Substitutions in a minibinder against a YceI-like protein

The target was a lipid/polyisoprenoid-binding YceI-like domain-containing protein from Gammaproteobacteria.

Target sequence: MMKTRFALACAAAATLSPLAQADWQVGPGSQVQFVSIKNNMIGEVSHFETLAGTVTDAGEVEVRVALDSVETNIGIRNERMKMMLFEVGLYPEAVITAQLDAEAIAAMSDGGVTNVALQIDLHGQTVTKNAELNVAVTDQGVSATTAQPILLTAAEFGLEGGVAALQEIAGLNAISRVIPVTVALQLVPAN

Starting binder sequence: MEELLERILRYLKSKGYKNAEFFVDFYRFFLKNKEAALRIYEKLKEEDPGYPLFQFVSKVKEKGVKNEDDMIEAFIEFIRDISEKYKKYF

Co-folded model of the target and the binder:
């Protein structure tokens, strides 16, 4: 008659469960890329290394992009973009929100192509962009990718001063004020 | 130069500026790129007068900065002005 089960304390159950308010989270393999075009003829793809986000069963989407995680494959260019363009000390994140409609919510179970109205908060400005997304059910959850690039402009986000400054400091004749963006999210069950 | 930047950092922290490191990096960037910053300002100030670098250059020119202490004073005034403008990040 012995009590042999007193030592399994609760350390795992209580410590790291931020899942209570979301059904999905942004998982590994997710990517946000953008294209910059310099001197009217040189296109370069850059990305952000740090993404986080959640989706609820009610279709509430929030994705955060750490702007200090920008990667252009040139270290001094990363620093210039953080300081001069994104101004990460003033605006550390881009925040993307959306309310999925019934068709978009169903696509998370069935797959398919759907359209979502995104609210993009970047550089102190909030702009609505409609995005066409390919949605696929995967072994690990849900994949959502842009079916076409999302086109941003420097002007709509108050970025023209920063683009002009980058252009001048780099000795370039032109940097495009239109910025194509592609997104690939891997959504996994929230813990 | 780095000694001066450390002094500025300590001052900003003592005044409760949450983004003190960013402002020190901004000042370091300005000092390293001063000639380009002035050129950019003169060329582009009308297109985006709200751009923080242009606000700082404008402050420097307006005060008639003659030495390092004047520059630091102009920078502190700039920080105060921009902190008011962007309160939700400070």
């Amino acid at each position: 008659m012995m009590k042999t089960r007193f030592a399994l304390a609760c350390a795992a159950a209580a410590t790291l469960s931020p899942l209570a308010q979301a059904d999905w989270q942004v998982g590994p393999g997710s990517q946000v890329q953008f294209v910059s075009i310099k001197n009217n003829m040189i296109g370069e793809v850059s990305h952000f290394e740090t993404l986080a986000g959640t989706v609820t069963d009610a279709g509430e989407v929030e994705v955060r992009v750490a702007l200090d995680s920008v990667e252009t494959n040139i270290g001094i260019r990363n620093e210039r973009m953080k300081m001069m363009l994104f101004e990460v000390g003033l605006y550390p994140e881009a925040v993307i929100t959306a309310q999925l409609d019934a068709e978009a919510i169903a696509a998370m179970s069935d797959g398919g192509v759907t359209n979502v109205a995104l609210q993009i908060d970047l550089h102190g400005q909030t702009v609505t962009k409609n995005a066409e997304l390919n949605v696929a059910v995967t072994d690990q959850g849900v994949s959502a990718t842009t079916a076409q690039p999302i086109l941003l402009t420097a002007a709509e986000f108050g970025l023209e001063g920063g683009v002009a400054a980058l252009q001048e400091i780099a000795g370039l004749n032109a940097i495009s004020r239109v910025i194509p963006v592609t997104v690939a999210l891997q959504l996994v069950p929230a813990n | 130069m780095e000694e001066l930047l450390e002094r500025i950092l300590r001052y900003l922290k003592s005044k409760g500026y949450k983004n003190a490191e960013f402002f020190v990096d901004f000042y370091r960037f300005f000092l390293k790129n001063k000639e380009a910053a002035l050129r950019i300002y003169e060329k582009l100030k009308e297109e985006d007068p709200g751009y923080p670098l242009f606000q700082f250059v404008s402050k420097v020119k307006e005060k008639g900065v003659k030495n390092e202490d004047d520059m630091i004073e102009a920078f502190i005034e700039f920080i105060r002005d921009i902190s008011e403008k962007y309160k939700k990040y400070f």

Every structure here was modelled, and every binding outcome is a prediction from those models, not a measurement.

Consider F29M. Relative to the starting design, our initial template, predicted affinity was essentially unchanged. Phe29, in helix 2 of the binder, lay against the target's helical Met83 and Met84, and methionine kept both contacts while binder Ile82 picked up target Leu90. A flexible hydrophobic chain could apparently stand in for the ring. The template kept Phe29.

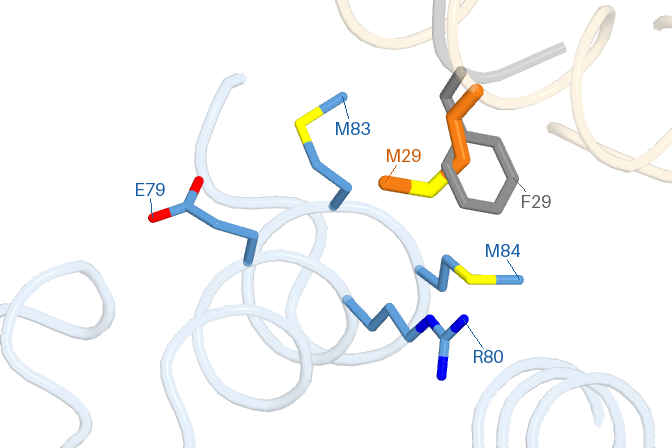
F29M, with the old side chain in gray, the new one in orange and target Glu79, Arg80, Met83 and Met84 in blue. Only one of the repeated predictions is pictured each time, with dashes for its possible hydrogen bonds; the discussion ignores those that don't recur across predictions.

Under Y51I, predicted affinity went down. From a binder loop, Tyr51 had hydrogen-bonded to the backbone of target Met84 and rested against Met84, Gly161, Gly162 and Ala165. The mutant could not be placed reliably on the target. Isoleucine has neither a hydroxyl nor a flat ring to lay over glycines, which probably explained the loss.

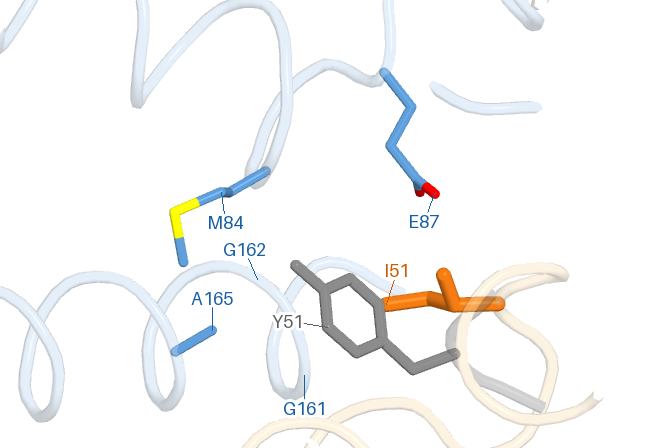
Y51I, overlaid on the template's pose, with target Met84, Glu87, Gly161, Gly162 and Ala165.

D25I rendered the binder weaker in the prediction. Asp25, in helix 2, had only grazed target Met83, and the isoleucine mutant had no dependable binding mode. So marginal a contact did not explain the result. Asp25 stayed.

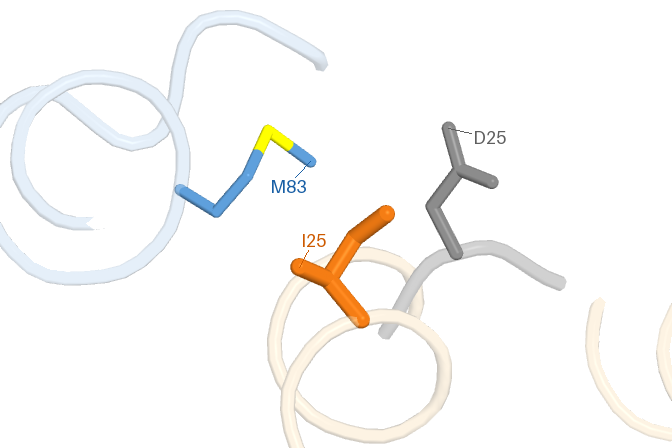
D25I beside target Met83.

The predicted outcome of L44Y was an improvement in binding. Tyrosine sat against target Ala164, just as leucine had at this helix 2 position. Elsewhere, binder Phe29 gained target Ile169, and binder Glu47 came near the like charge of target Glu160. The larger ring may have covered the alanine better, though the contacts gave no clear cause. This mutant became the template.

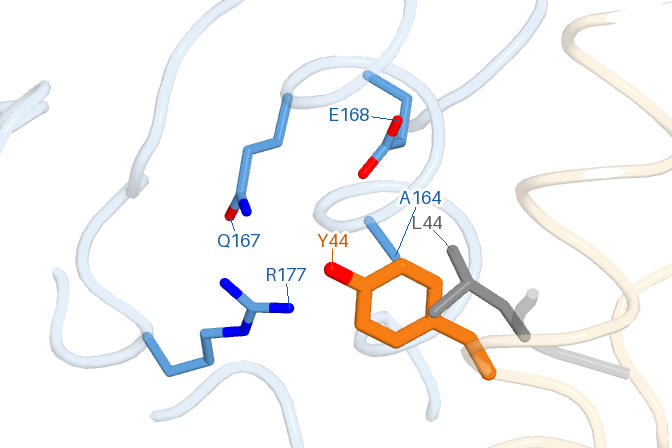
L44Y with target Ala164, Gln167, Glu168 and Arg177.

Consider F22T/Y89D. Against the new template, computed affinity was sharply lowered. Phe22, in helix 2, had spanned target Met83 and the loop residues Glu87, Gly89 and Leu90, while Tyr89, in the binder's tail, had leaned on target Tyr91. No convincing complex emerged with small polar residues in their place. Lost reach toward the target loop was a plausible cause, but the blame could not be divided between the substitutions.

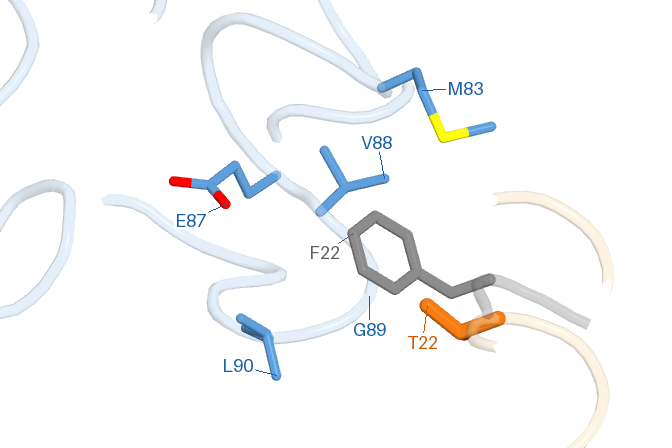
F22T with target Met83, Glu87, Val88, Gly89 and Leu90.

Under Y51D, modelled affinity fell steeply. The template's Tyr51 bonded to the backbone of target Met84 and touched Glu87, Gly161, Gly162 and Ala165, whereas the mutant's placement was uncertain. Aspartate was probably too short to fill the site, and its charge would be unwelcome near backbone carbonyls and Glu87.

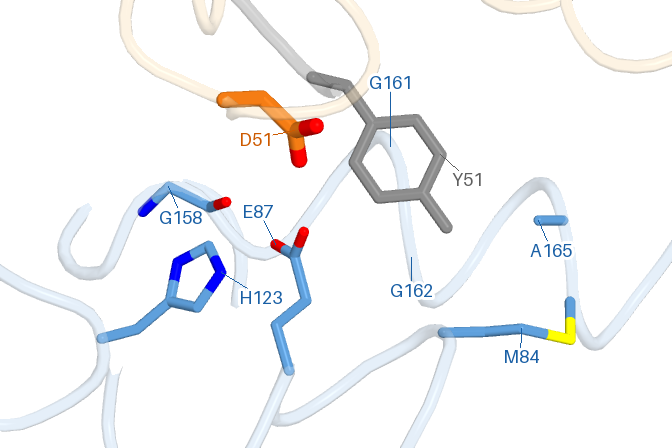
Y51D with target Met84, Glu87, Gly161, Gly162 and Ala165.

F22A left the binder far weaker by prediction. Cutting Phe22 back to a methyl group removed the ring that had met target Met83, Glu87, Gly89 and Leu90, and no trustworthy arrangement of the two proteins remained. With binder Tyr89 intact, shortening residue 22 was enough to do the damage, presumably because it no longer reached the target loop.

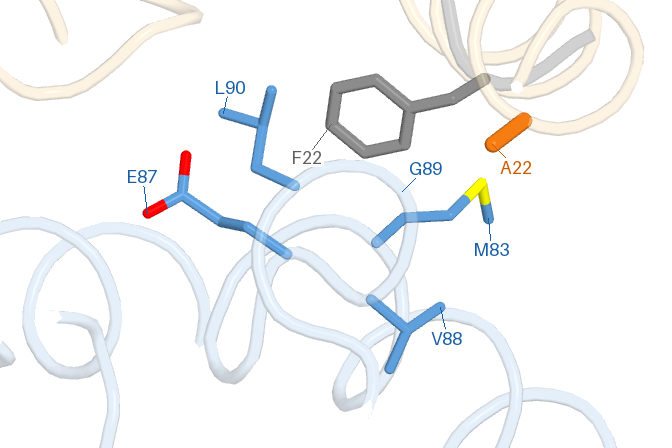
F22A with target Met83, Glu87, Val88, Gly89 and Leu90.

For R39H, the computed outcome was no real change in binding. Arg39, in helix 2, had formed a salt bridge with target Glu168, which histidine merely brushed. That bridge seemed dispensable, perhaps because binder Lys43 also paired with the same glutamate. The template retained arginine.

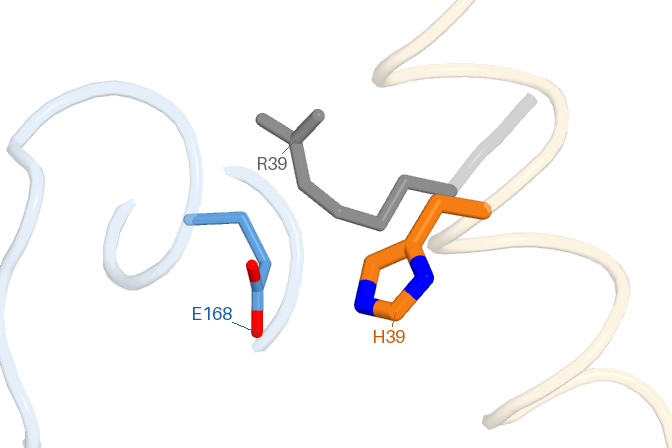
R39H beside target Glu168.

Consider A36G. Expected affinity was lowered relative to the template. Ala36 had made only glancing contact with target Ile169, and the glycine mutant could not be docked with confidence. The contact alone explained little, but glycine favors helices much less than alanine does and may have loosened the binder's helix 2. Alanine stayed.

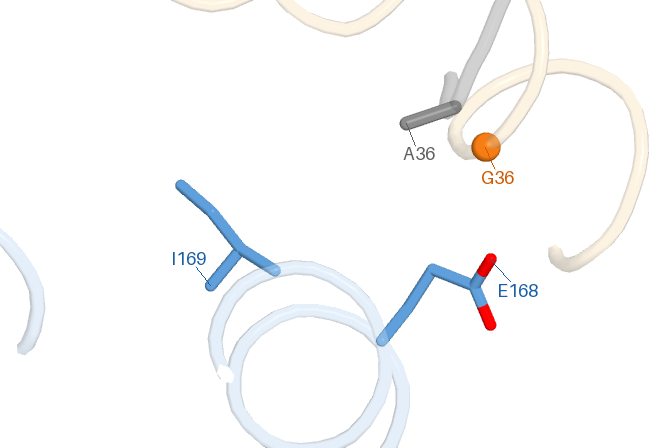
A36G with target Glu168 and Ile169.

Under K43R/D48Y, predicted affinity went up substantially. In helix 2, Arg43 preserved the lysine's salt bridge to target Glu168 and also lay against that residue. In the following loop, Tyr48 gave up the aspartate's hydrogen bond to the backbone of target Gly161 but spread across Glu160, Gly161 and Ala164. Binder Phe22 traded target Glu87 for Val88, binder Phe29 traded target Ile169 for Glu79 and Arg80, and binder Glu47 no longer sat near target Glu160.

Replacing an acid with a ring plausibly suited this acidic stretch rich in small residues, although neither substitution was tested alone. Both were carried into the template.

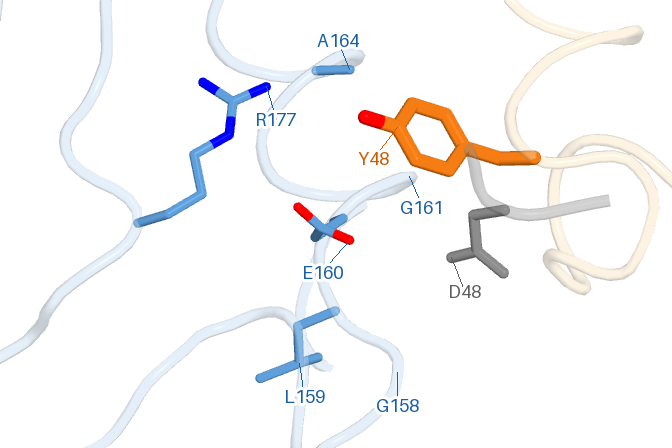
D48Y with target Gly158, Leu159, Glu160, Gly161, Ala164 and Arg177.

F22K rendered the binder much more potent in predicted binding. Phe22 had contacted target Met83, Val88 and Gly89. Lysine let go of Met83, kept the others, added Pro92 and formed a salt bridge with target Asp68. Binder Phe54 also gained target Gly161, while binder Tyr86 and Tyr89 lost target Tyr91 and Leu90, respectively.

Taken with the threonine and alanine mutants, this suggested that position 22 needed length more than aromaticity: lysine's methylenes could run along the loop and deliver a positive charge to the aspartate. Lys22 joined the template.

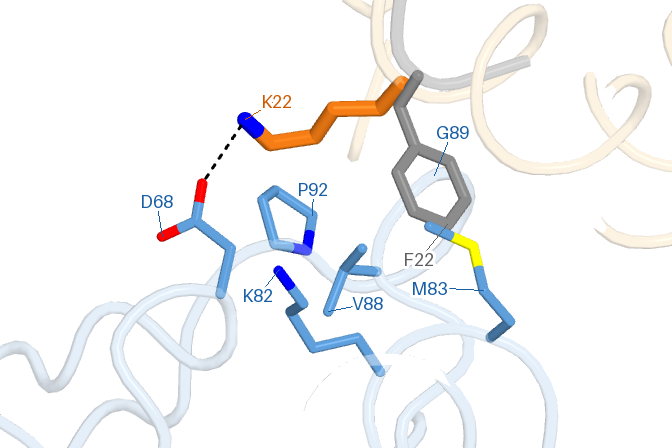
F22K with target Asp68, Lys82, Met83, Val88, Gly89 and Pro92.

The outcome of F29I/F54L was a large loss of modelled binding. Phe29 had covered target Glu79, Arg80, Met83 and Met84, and Phe54, in the binder's helix 3, had touched target Gly161. The mutant gave no reliable complex. Smaller, branched side chains may have left gaps at these sites, though their separate effects were unresolved.

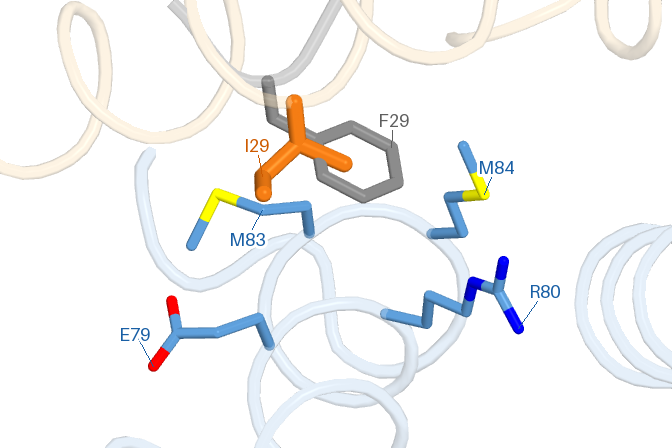
F29I with target Glu79, Arg80, Met83 and Met84.

Consider Y44F/Y51N. Predicted affinity dropped far below the template's. Phe44 kept target Ala164 and added Glu168. Tyr51, however, had been hydrogen-bonded to the backbone of target Met84, Leu85 and Gly162 and nestled among Glu87, His123, Leu159, Gly161 and Gly162, while asparagine only skimmed Glu87 and the glycines. Binder Lys22 gained packing against target Asp68, and binder Phe54 lost target Gly161. The contacts pointed to position 51, without excluding a cost at 44.

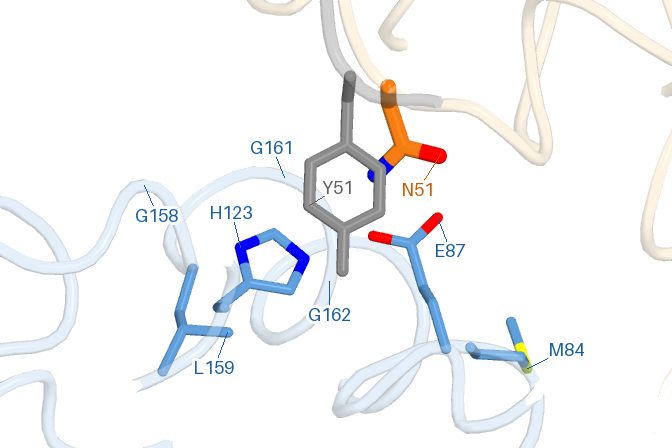
Y51N with target Met84, Glu87, His123, Leu159, Gly161 and Gly162.

Under F29L/R43E, computed affinity went down sharply. Leu29 held target Glu79 and Met83 but lost Arg80 and Met84, and Glu43 put a negative charge beside target Glu168 where there had been a salt bridge. Binder Tyr51 and Phe54 also lost target Leu159 and Gly161, respectively. Thinner packing and repulsion could each have contributed, and neither substitution was kept.

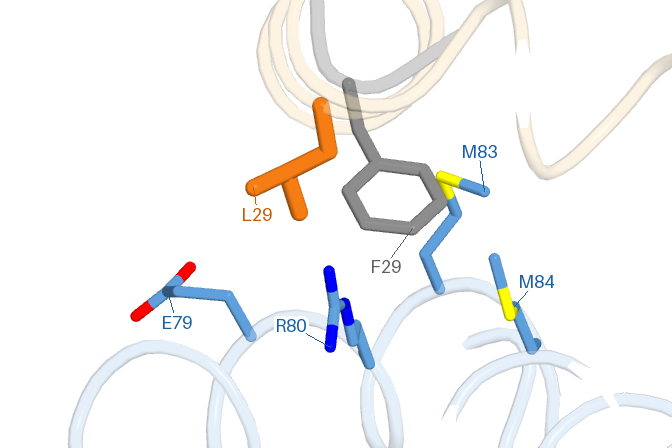
F29L with target Glu79, Arg80, Met83 and Met84.

Y51N alone made the predicted binding far weaker. Asparagine again lost the tyrosine's backbone hydrogen bonds and scarcely reached target Glu87, Gly161 and Gly162. Nearby, binder Leu53 came away from target Met84, and binder Phe54 from target Gly161. This substitution thus sufficed for a large loss without Y44F, probably because a short amide could neither fill the site nor reach the backbone partners.

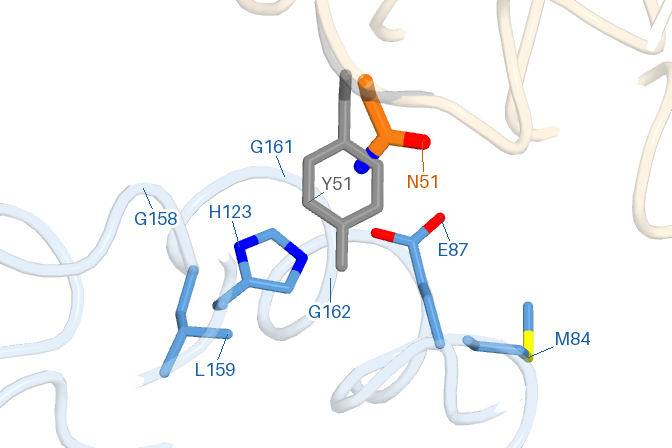
Y51N as a single substitution, with target Met84, Glu87, His123, Leu159, Gly161 and Gly162.

The best design overall carried F22K/K43R/L44Y/D48Y. It had a confidently modelled interface and was predicted to bind far better than the starting design.

Final binder sequence: MEELLERILRYLKSKGYKNAEKFVDFYRFFLKNKEAALRIYERYKEEYPGYPLFQFVSKVKEKGVKNEDDMIEAFIEFIRDISEKYKKYF

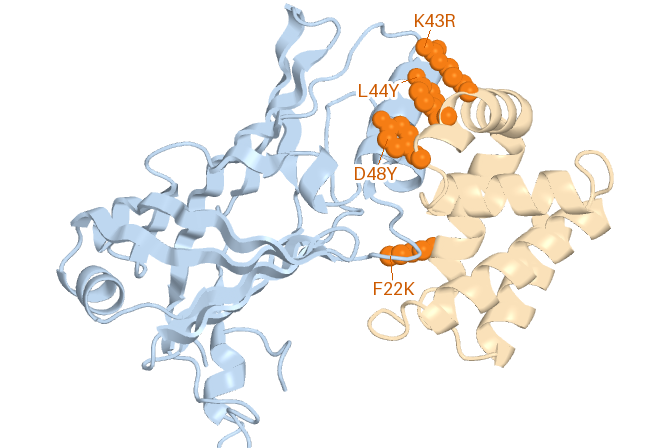
The final complex, with the target in pale blue, the binder in pale orange and the side chains of F22K/K43R/L44Y/D48Y as orange spheres.

For this target, the predictions favored a binder anchored by Tyr51, its ring against target Gly161 and Gly162 and its hydroxyl available to the backbone around Met84. They favored a long, positive side chain at binder position 22 to reach target Asp68, and tyrosine at 44 over target Ala164. Arg43 facing target Glu168 and Tyr48 across target Glu160, Gly161 and Ala164 were favored as a pair. Binder position 29 suited a large hydrophobic residue on target Met83 and Met84, with methionine matching phenylalanine in the starting design, while position 39 tolerated losing its salt bridge.

The predictions argued against isoleucine, aspartate or asparagine at binder position 51, short side chains at 22, glycine at 36 and isoleucine at 25. Branched residues at 29, leucine at 54 and acids at 43 or 89 also looked best avoided, though that evidence came only from double mutants.